# Reading a minibinder interface on superoxide dismutase

The target is superoxide dismutase.

Target sequence: MSKSTFEVHWGKHHRTYVNNLNNQIQGKDLESKSLEEIVKATWNGGSPSPEFNNAAQSWNHKFFWHSMKPGGGGEPSGELKSAIEKDFGSIEDFKKEFSTAGATQFGSGWAWLVKDGDKLKVIKTPNAETPLASGAGVPLLTMDVWEHAYYLDVQNRRPDYIKTFLGELVNWDAVAERFASA

Starting binder: MSEISKELKEFLIGDGMDYMIYEAYIEGDDSLLEKIQQFFSKEELKEILEEMEKMEEFKDNLNVEEFLELVR

All structures and binding outcomes here are computed predictions, not measurements.

## The binder's middle helices and loops

Q: Would a variant with Ile26Asp and Gln38Glu bind better or worse than the starting design, our first reference?

A: Better, by prediction, so it becomes the reference and later variants inherit both mutations. Binder position 26 in helix 2 has no steady contact either way, and position 38 in helix 3 still rests on target Pro70. Binder Tyr22 gains a hydrogen bond to target Asn19, which may help, but neither mutation can be credited alone.

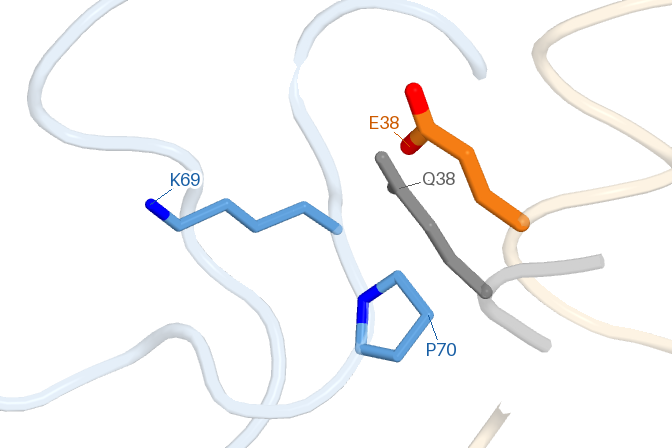
Gln38Glu beside target Lys69 and Pro70, with the old side chain gray, the new one orange and target residues blue. Dashes in these pictures mark polar contacts in a single prediction; only those that persist from model to model count as bonds in the text.

Q: Does the binder hold the target better with Tyr22Arg?

A: No, predicted binding is worse. The helix 2 tyrosine lies against target Arg15 and Val18 and hydrogen-bonds to Asn19, whereas arginine touches only target Thr16. The binder shifts, and its helix 1 loses contacts with target Phe6. A neutral ring probably suits the neighborhood of target Arg15 better than another positive charge.

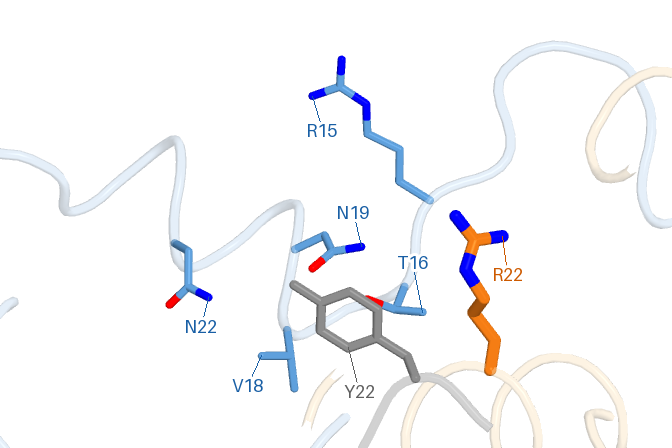
Tyr22Arg with target Arg15, Thr16, Val18 and Asn19.

Q: If we skip the variant with Phe39Trp and Asn61Trp, do we miss a better binder?

A: No, modelled binding declines. In helix 3, Trp39 reaches the same target residues as phenylalanine: Trp65, Met68, Lys69, Pro70 and Leu169. Binder loop position 61 merely grazes target Arg15 before and Asn19 after. The added bulk brings a shifted pose and costs binder Lys6 and Lys9 their contact with target Phe6, though either mutation could be responsible.

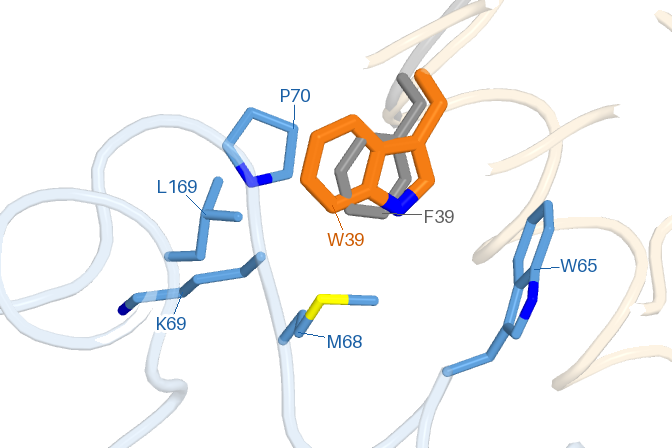
Phe39Trp among target Trp65, Met68, Lys69, Pro70 and Leu169.

Q: Would you expect Glu57Tyr to loosen the binder's hold?

A: Yes, the predicted hold loosens. This binder loop residue trades a faint touch on target Arg15 for one on Asn19. The pose moves, and helix 1 loses contacts with target Phe6 and Thr164. Losing an attractive charge near target Arg15 might matter, but such light contacts explain little.

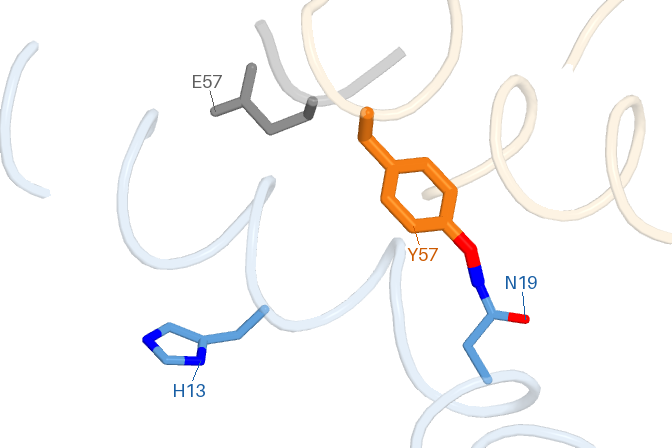
Glu57Tyr near target His13 and Asn19.

Q: Suppose the reference acquires Met17Leu. Which way does binding move?

A: Upward, the prediction says, and Leu17 joins the reference. Both side chains pack from helix 2 onto target Trp65, and the less flexible leucine may fit that ring better. Binder Glu23 gains a hydrogen bond to target Ser58, while binder Tyr19 and Tyr22 lose touch with target Val18.

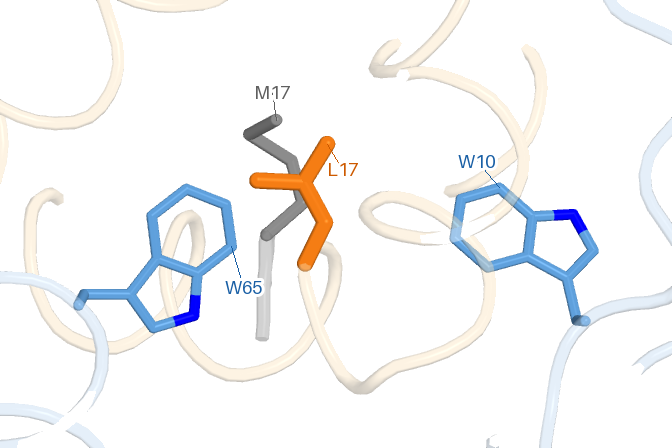
Met17Leu beside target Trp10 and Trp65.

## Helix 1 and its surroundings

Q: Claim: the variant with Glu7Gln, Leu17Ile and Glu47Ala beats the reference. Agree or disagree?

A: Disagree; it is predicted to bind worse. Binder Ile17 still meets target Trp65. However, Gln7 in helix 1 gives up a faint contact with target Tyr151, and Ala47 in helix 4 no longer brushes target Lys3 through Phe6. Binder Lys6 also lets go of target Thr5 and Phe6. A looser grip on this loop may contribute, but the three mutations cannot be separated.

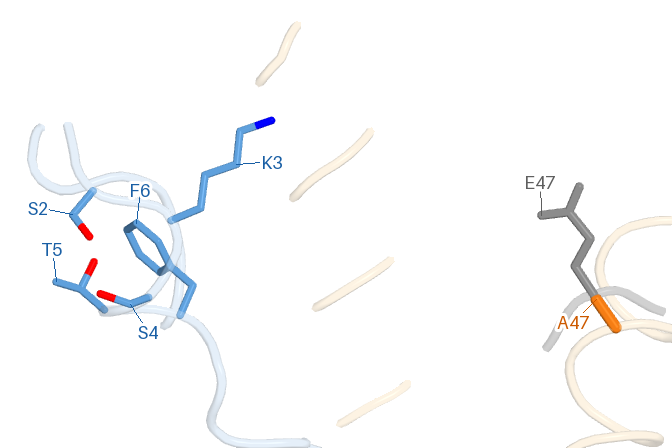
Glu47Ala beside the target stretch from Ser2 to Phe6.

Q: Before ordering Lys6His, should we expect better or worse binding than the reference gives?

A: Neither; the prediction is about the same, and Lys6 stays. Histidine in helix 1 keeps the hydrogen bond to the target's Thr5 backbone and the packing on Phe6, and adds packing on Thr5. Lysine's full positive charge seems dispensable here.

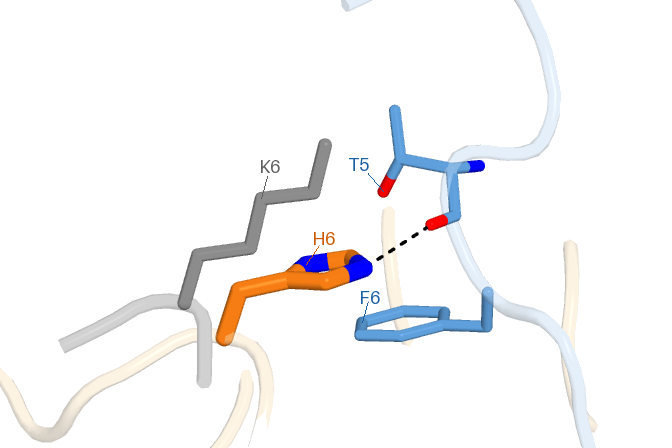
Lys6His against target Thr5 and Phe6.

Q: Does the binder do better with Ser2Ile, Tyr19Met and Met55Asp together?

A: Yes, computed binding improves, and all three enter the reference. At the binder's amino terminus, Ile2 covers target Pro70 and Gly71, where serine only skimmed Pro70. In helix 2, Met19 keeps target His14, Tyr17 and His61 and exchanges Thr16 for Ser58. Loop residue Asp55 replaces packing on target His13 with a salt bridge to Arg15. Added nonpolar contact and paired charges are both plausible gains, but their shares are unknown.

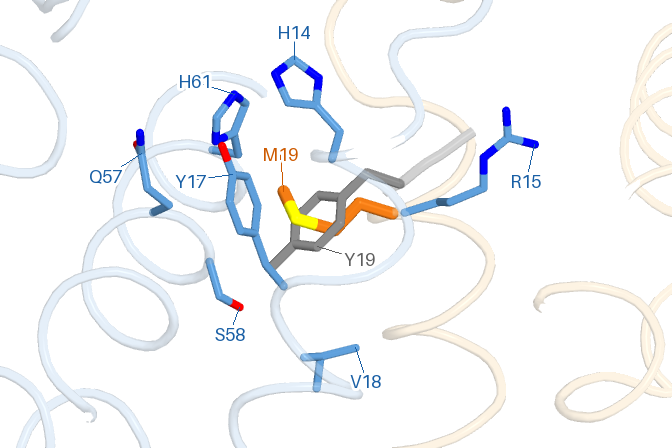
Tyr19Met among target His14, Tyr17, Ser58 and His61.

Q: Would passing over the variant with Leu8Ile, Phe11Tyr and Glu38Tyr mean missing a better binder?

A: No, predicted binding falls sharply. In helix 1, Ile8 keeps target Thr164 but loses Leu169. Binder Tyr11 stays on target Tyr161, loses Ala149 and hydrogen-bonds to the Asp144 backbone, while binder Tyr38 still touches target Pro70. Altered branching or a partly buried hydroxyl could disturb the fit, though no single cause is isolated.

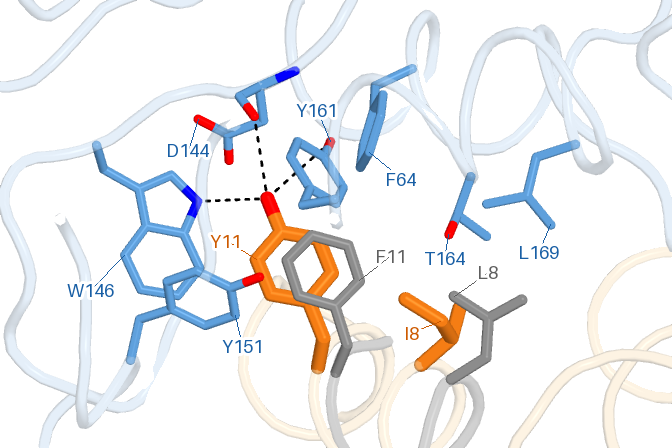
Phe11Tyr and Leu8Ile near target Asp144, Tyr161, Thr164 and Leu169.

Q: Do you expect Leu8Ser to weaken the hold on the target?

A: Yes, the modelled hold weakens. Binder Leu8 packs on target Thr164 and Leu169. Serine keeps Leu169 and hydrogen-bonds to target Glu168, but loses Thr164. The new bond apparently cannot repay the loss of leucine's nonpolar surface.

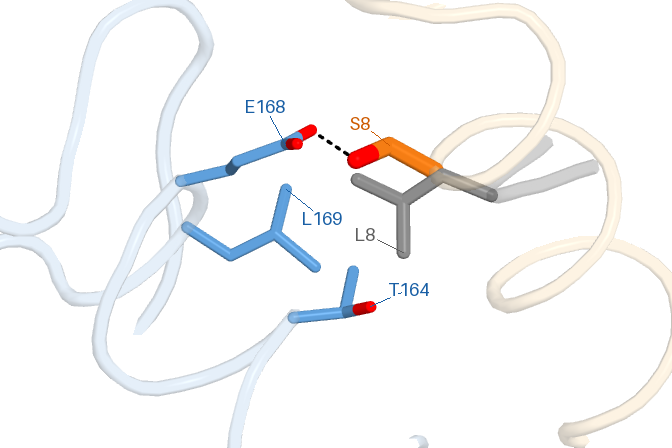
Leu8Ser beside target Thr164, Glu168 and Leu169.

## Around the target's Trp65

Q: If the reference takes on Phe39Met, where does binding go?

A: Steeply downward, according to the prediction. Binder Phe39 spans target Trp65, Met68, Lys69, Pro70 and Leu169, while methionine retains only Trp65. Binder Ile4 and Met19 lose contacts too. Being hydrophobic seems insufficient here: a broad, rigid ring probably fills the site as a thin chain cannot.

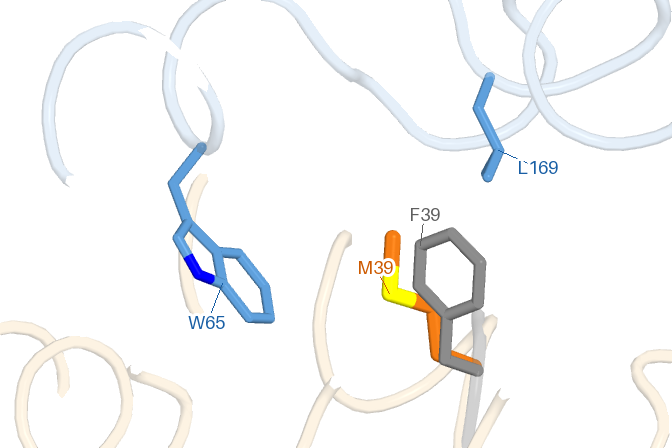
Phe39Met near target Trp65 and Leu169, with the old binder laid onto the new pose.

Q: Claim: Met20Arg with Ile48Glu makes a better binder. Do you agree?

A: Disagree; predicted binding is far worse. In helix 2, Arg20 keeps target Lys62 and Trp65 but loses His61, and brings a positive charge beside that lysine. In helix 4, Glu48 abandons isoleucine's packing on target Phe6 and Trp10. The pose shifts. Both mutations put charge where nonpolar side chains met aromatic rings, so either could be costly.

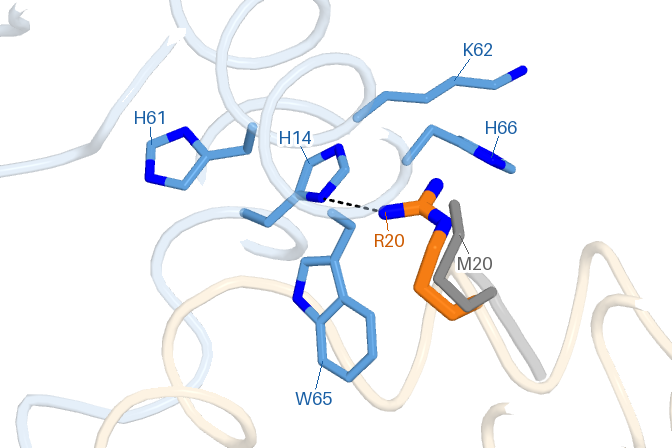
Met20Arg near target His61, Lys62 and Trp65, with the old binder laid onto the new pose.

Q: Would an order for Met20Ser, Glu23His and Phe39Ser combined bring a better or worse binder?

A: Much worse, by prediction, and the complex is too uncertain for new contacts to be read. In the reference, binder Met20 and Phe39 both press on target Trp65, and binder Glu23 touches target Val18 and pairs with Lys62. Shrinking two large side chains to serine plausibly strips out central packing, but individual effects are unresolved.

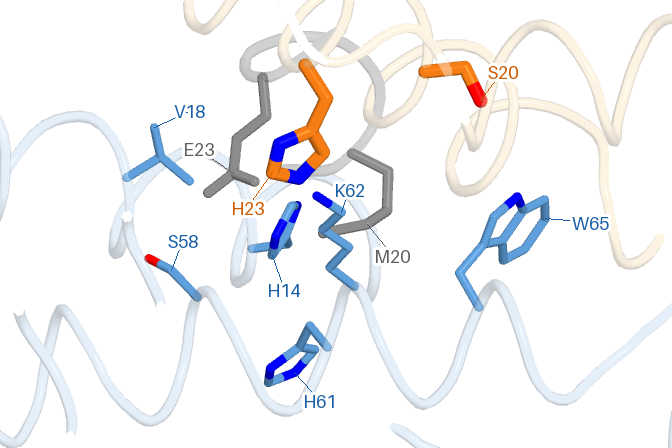
Glu23His and Met20Ser near target Val18, His61, Lys62 and Trp65.

## The flanks of the interface

Q: Is binding better with Glu47Thr?

A: No, it is computed to be worse. In the current reference, Glu47 reaches from helix 4 to pack on target Ser4 and Thr5, hydrogen-bonding to both the backbone and side chain of Thr5. Threonine makes no steady contact. Like the earlier alanine, it is probably too short to reach.

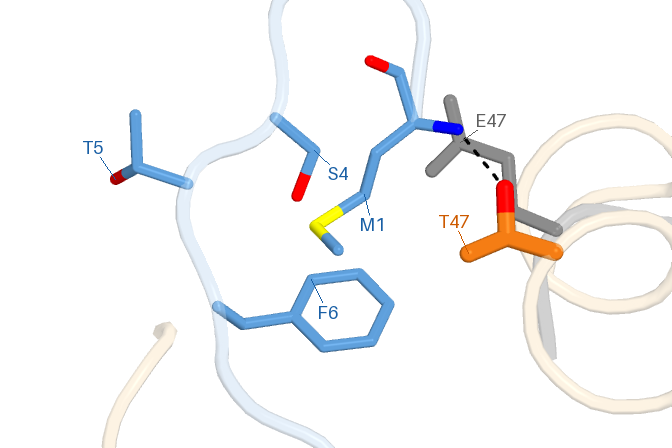
Glu47Thr beside target Ser4, Thr5 and Phe6.

Q: If Phe40Val is left off the panel, is a better binder lost?

A: No, predicted binding drops heavily. Phe40, in the loop after binder helix 3, leans on target Trp65, and valine loses that contact. The pose shifts, and binder Ile2 and Ile4 come off target Pro70. The ring may brace the binder's position as well as supply contact.

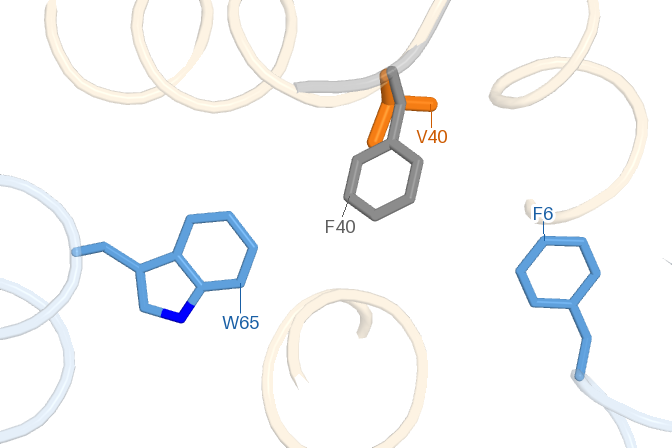
Phe40Val near target Phe6 and Trp65.

Q: Should Glu38Val be expected to loosen the hold?

A: Yes, greatly in the prediction, which finds no reliable placement for the binder. Binder Glu38 only packs on target Pro70, as glutamine and tyrosine also do, so contacts do not explain so large a loss. Valine's poor fit to helices is one possible factor.

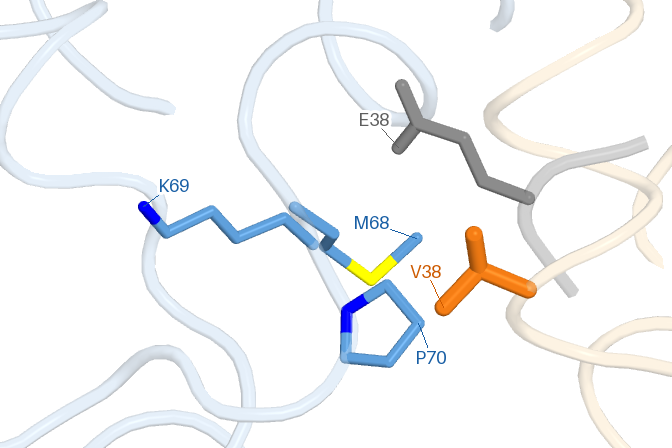
Glu38Val beside target Met68, Lys69 and Pro70.

Q: Imagine the reference with Ile2Gly and Phe40Tyr. Which direction does binding take?

A: Downward, in the model. Binder Gly2 has no side chain to cover target Pro70 and Gly71, and binder Tyr40 touches target Met1 instead of Trp65. The pose shifts, with binder Leu8 leaving target Leu169. Either loss of packing could account for the decline.

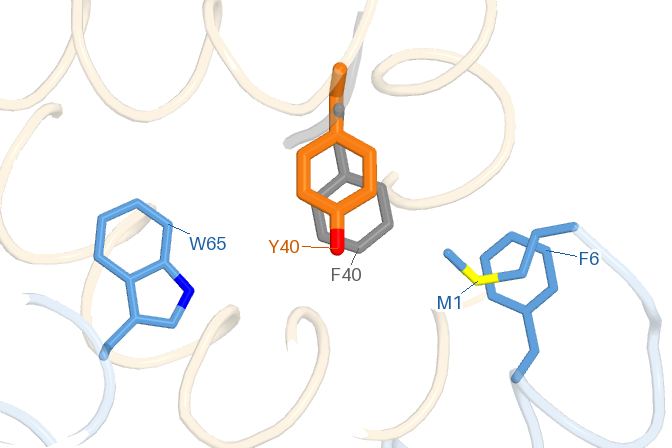
Phe40Tyr with target Met1, Phe6 and Trp65.

Q: Claim: the Glu23Met variant binds better than the reference. Agree or disagree?

A: Agree; predicted binding improves, and Met23 is kept. This helix 2 position gives up its salt bridge to target Lys62 but still packs on Val18. Binder Phe11 gains contact with target Phe64, and binder Asp15 and Asp55 gain hydrogen bonds to target His14 and His13, respectively. Methionine may suit the nonpolar valine better, and an exposed salt bridge can be worth little because water competes for both charges.

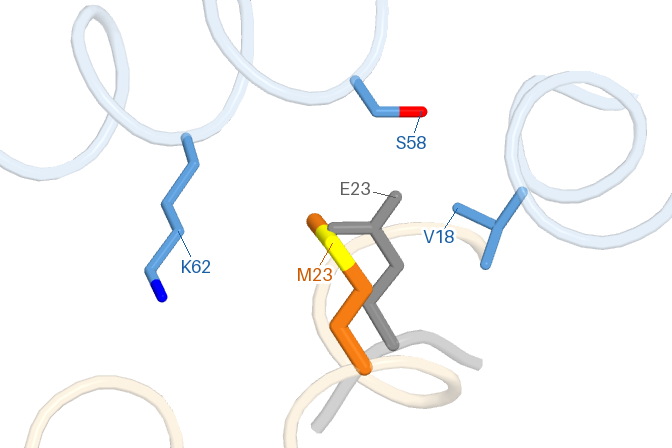
Glu23Met near target Val18, Ser58 and Lys62.

## The whole interface

The Glu23Met variant is the best design overall, with a confidently modelled interface and far better predicted binding than the start. It carries Ser2Ile, Met17Leu, Tyr19Met, Glu23Met, Ile26Asp, Gln38Glu and Met55Asp.

Final binder: MIEISKELKEFLIGDGLDMMIYMAYDEGDDSLLEKIQEFFSKEELKEILEEMEKDEEFKDNLNVEEFLELVR

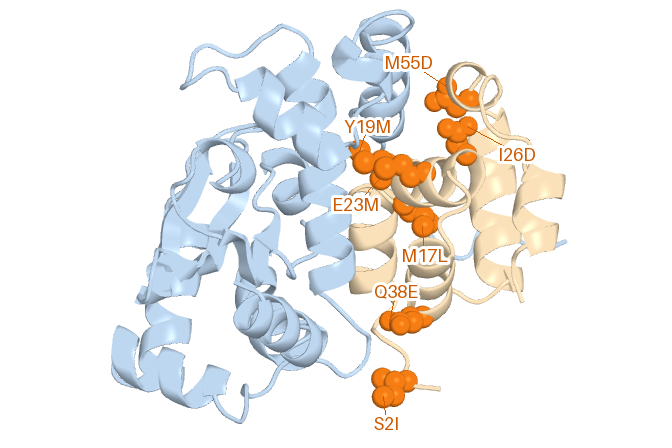
The final complex, with the target pale blue, the binder pale orange and side chains that differ from the start as orange spheres.

Q: What does this target want from a binder?

A: The predictions favor nonpolar packing around target Trp65, with phenylalanines at binder positions 39 and 40 and leucine at 17. They also favor binder Leu8 against target Thr164 and Leu169, and binder Met23 against target Val18. Binder Ile2, Phe11, Met19, Met20 and Ile48 supply further packing, though they are only tested in combinations.

Toward the edges, the models prefer polar groups with enough reach: binder Tyr22 to target Asn19 and binder Glu47 to target Thr5. Glutamate is also preferred over valine at binder position 38 and over tyrosine at 57, while position 6 accepts lysine or histidine.

The predictions argue against shrinking the packing residues, placing arginine at binder position 22, and combining charges at 20 and 48. They also caution against judging a mutation by one hydrogen bond or salt bridge, since the surrounding fit can outweigh it.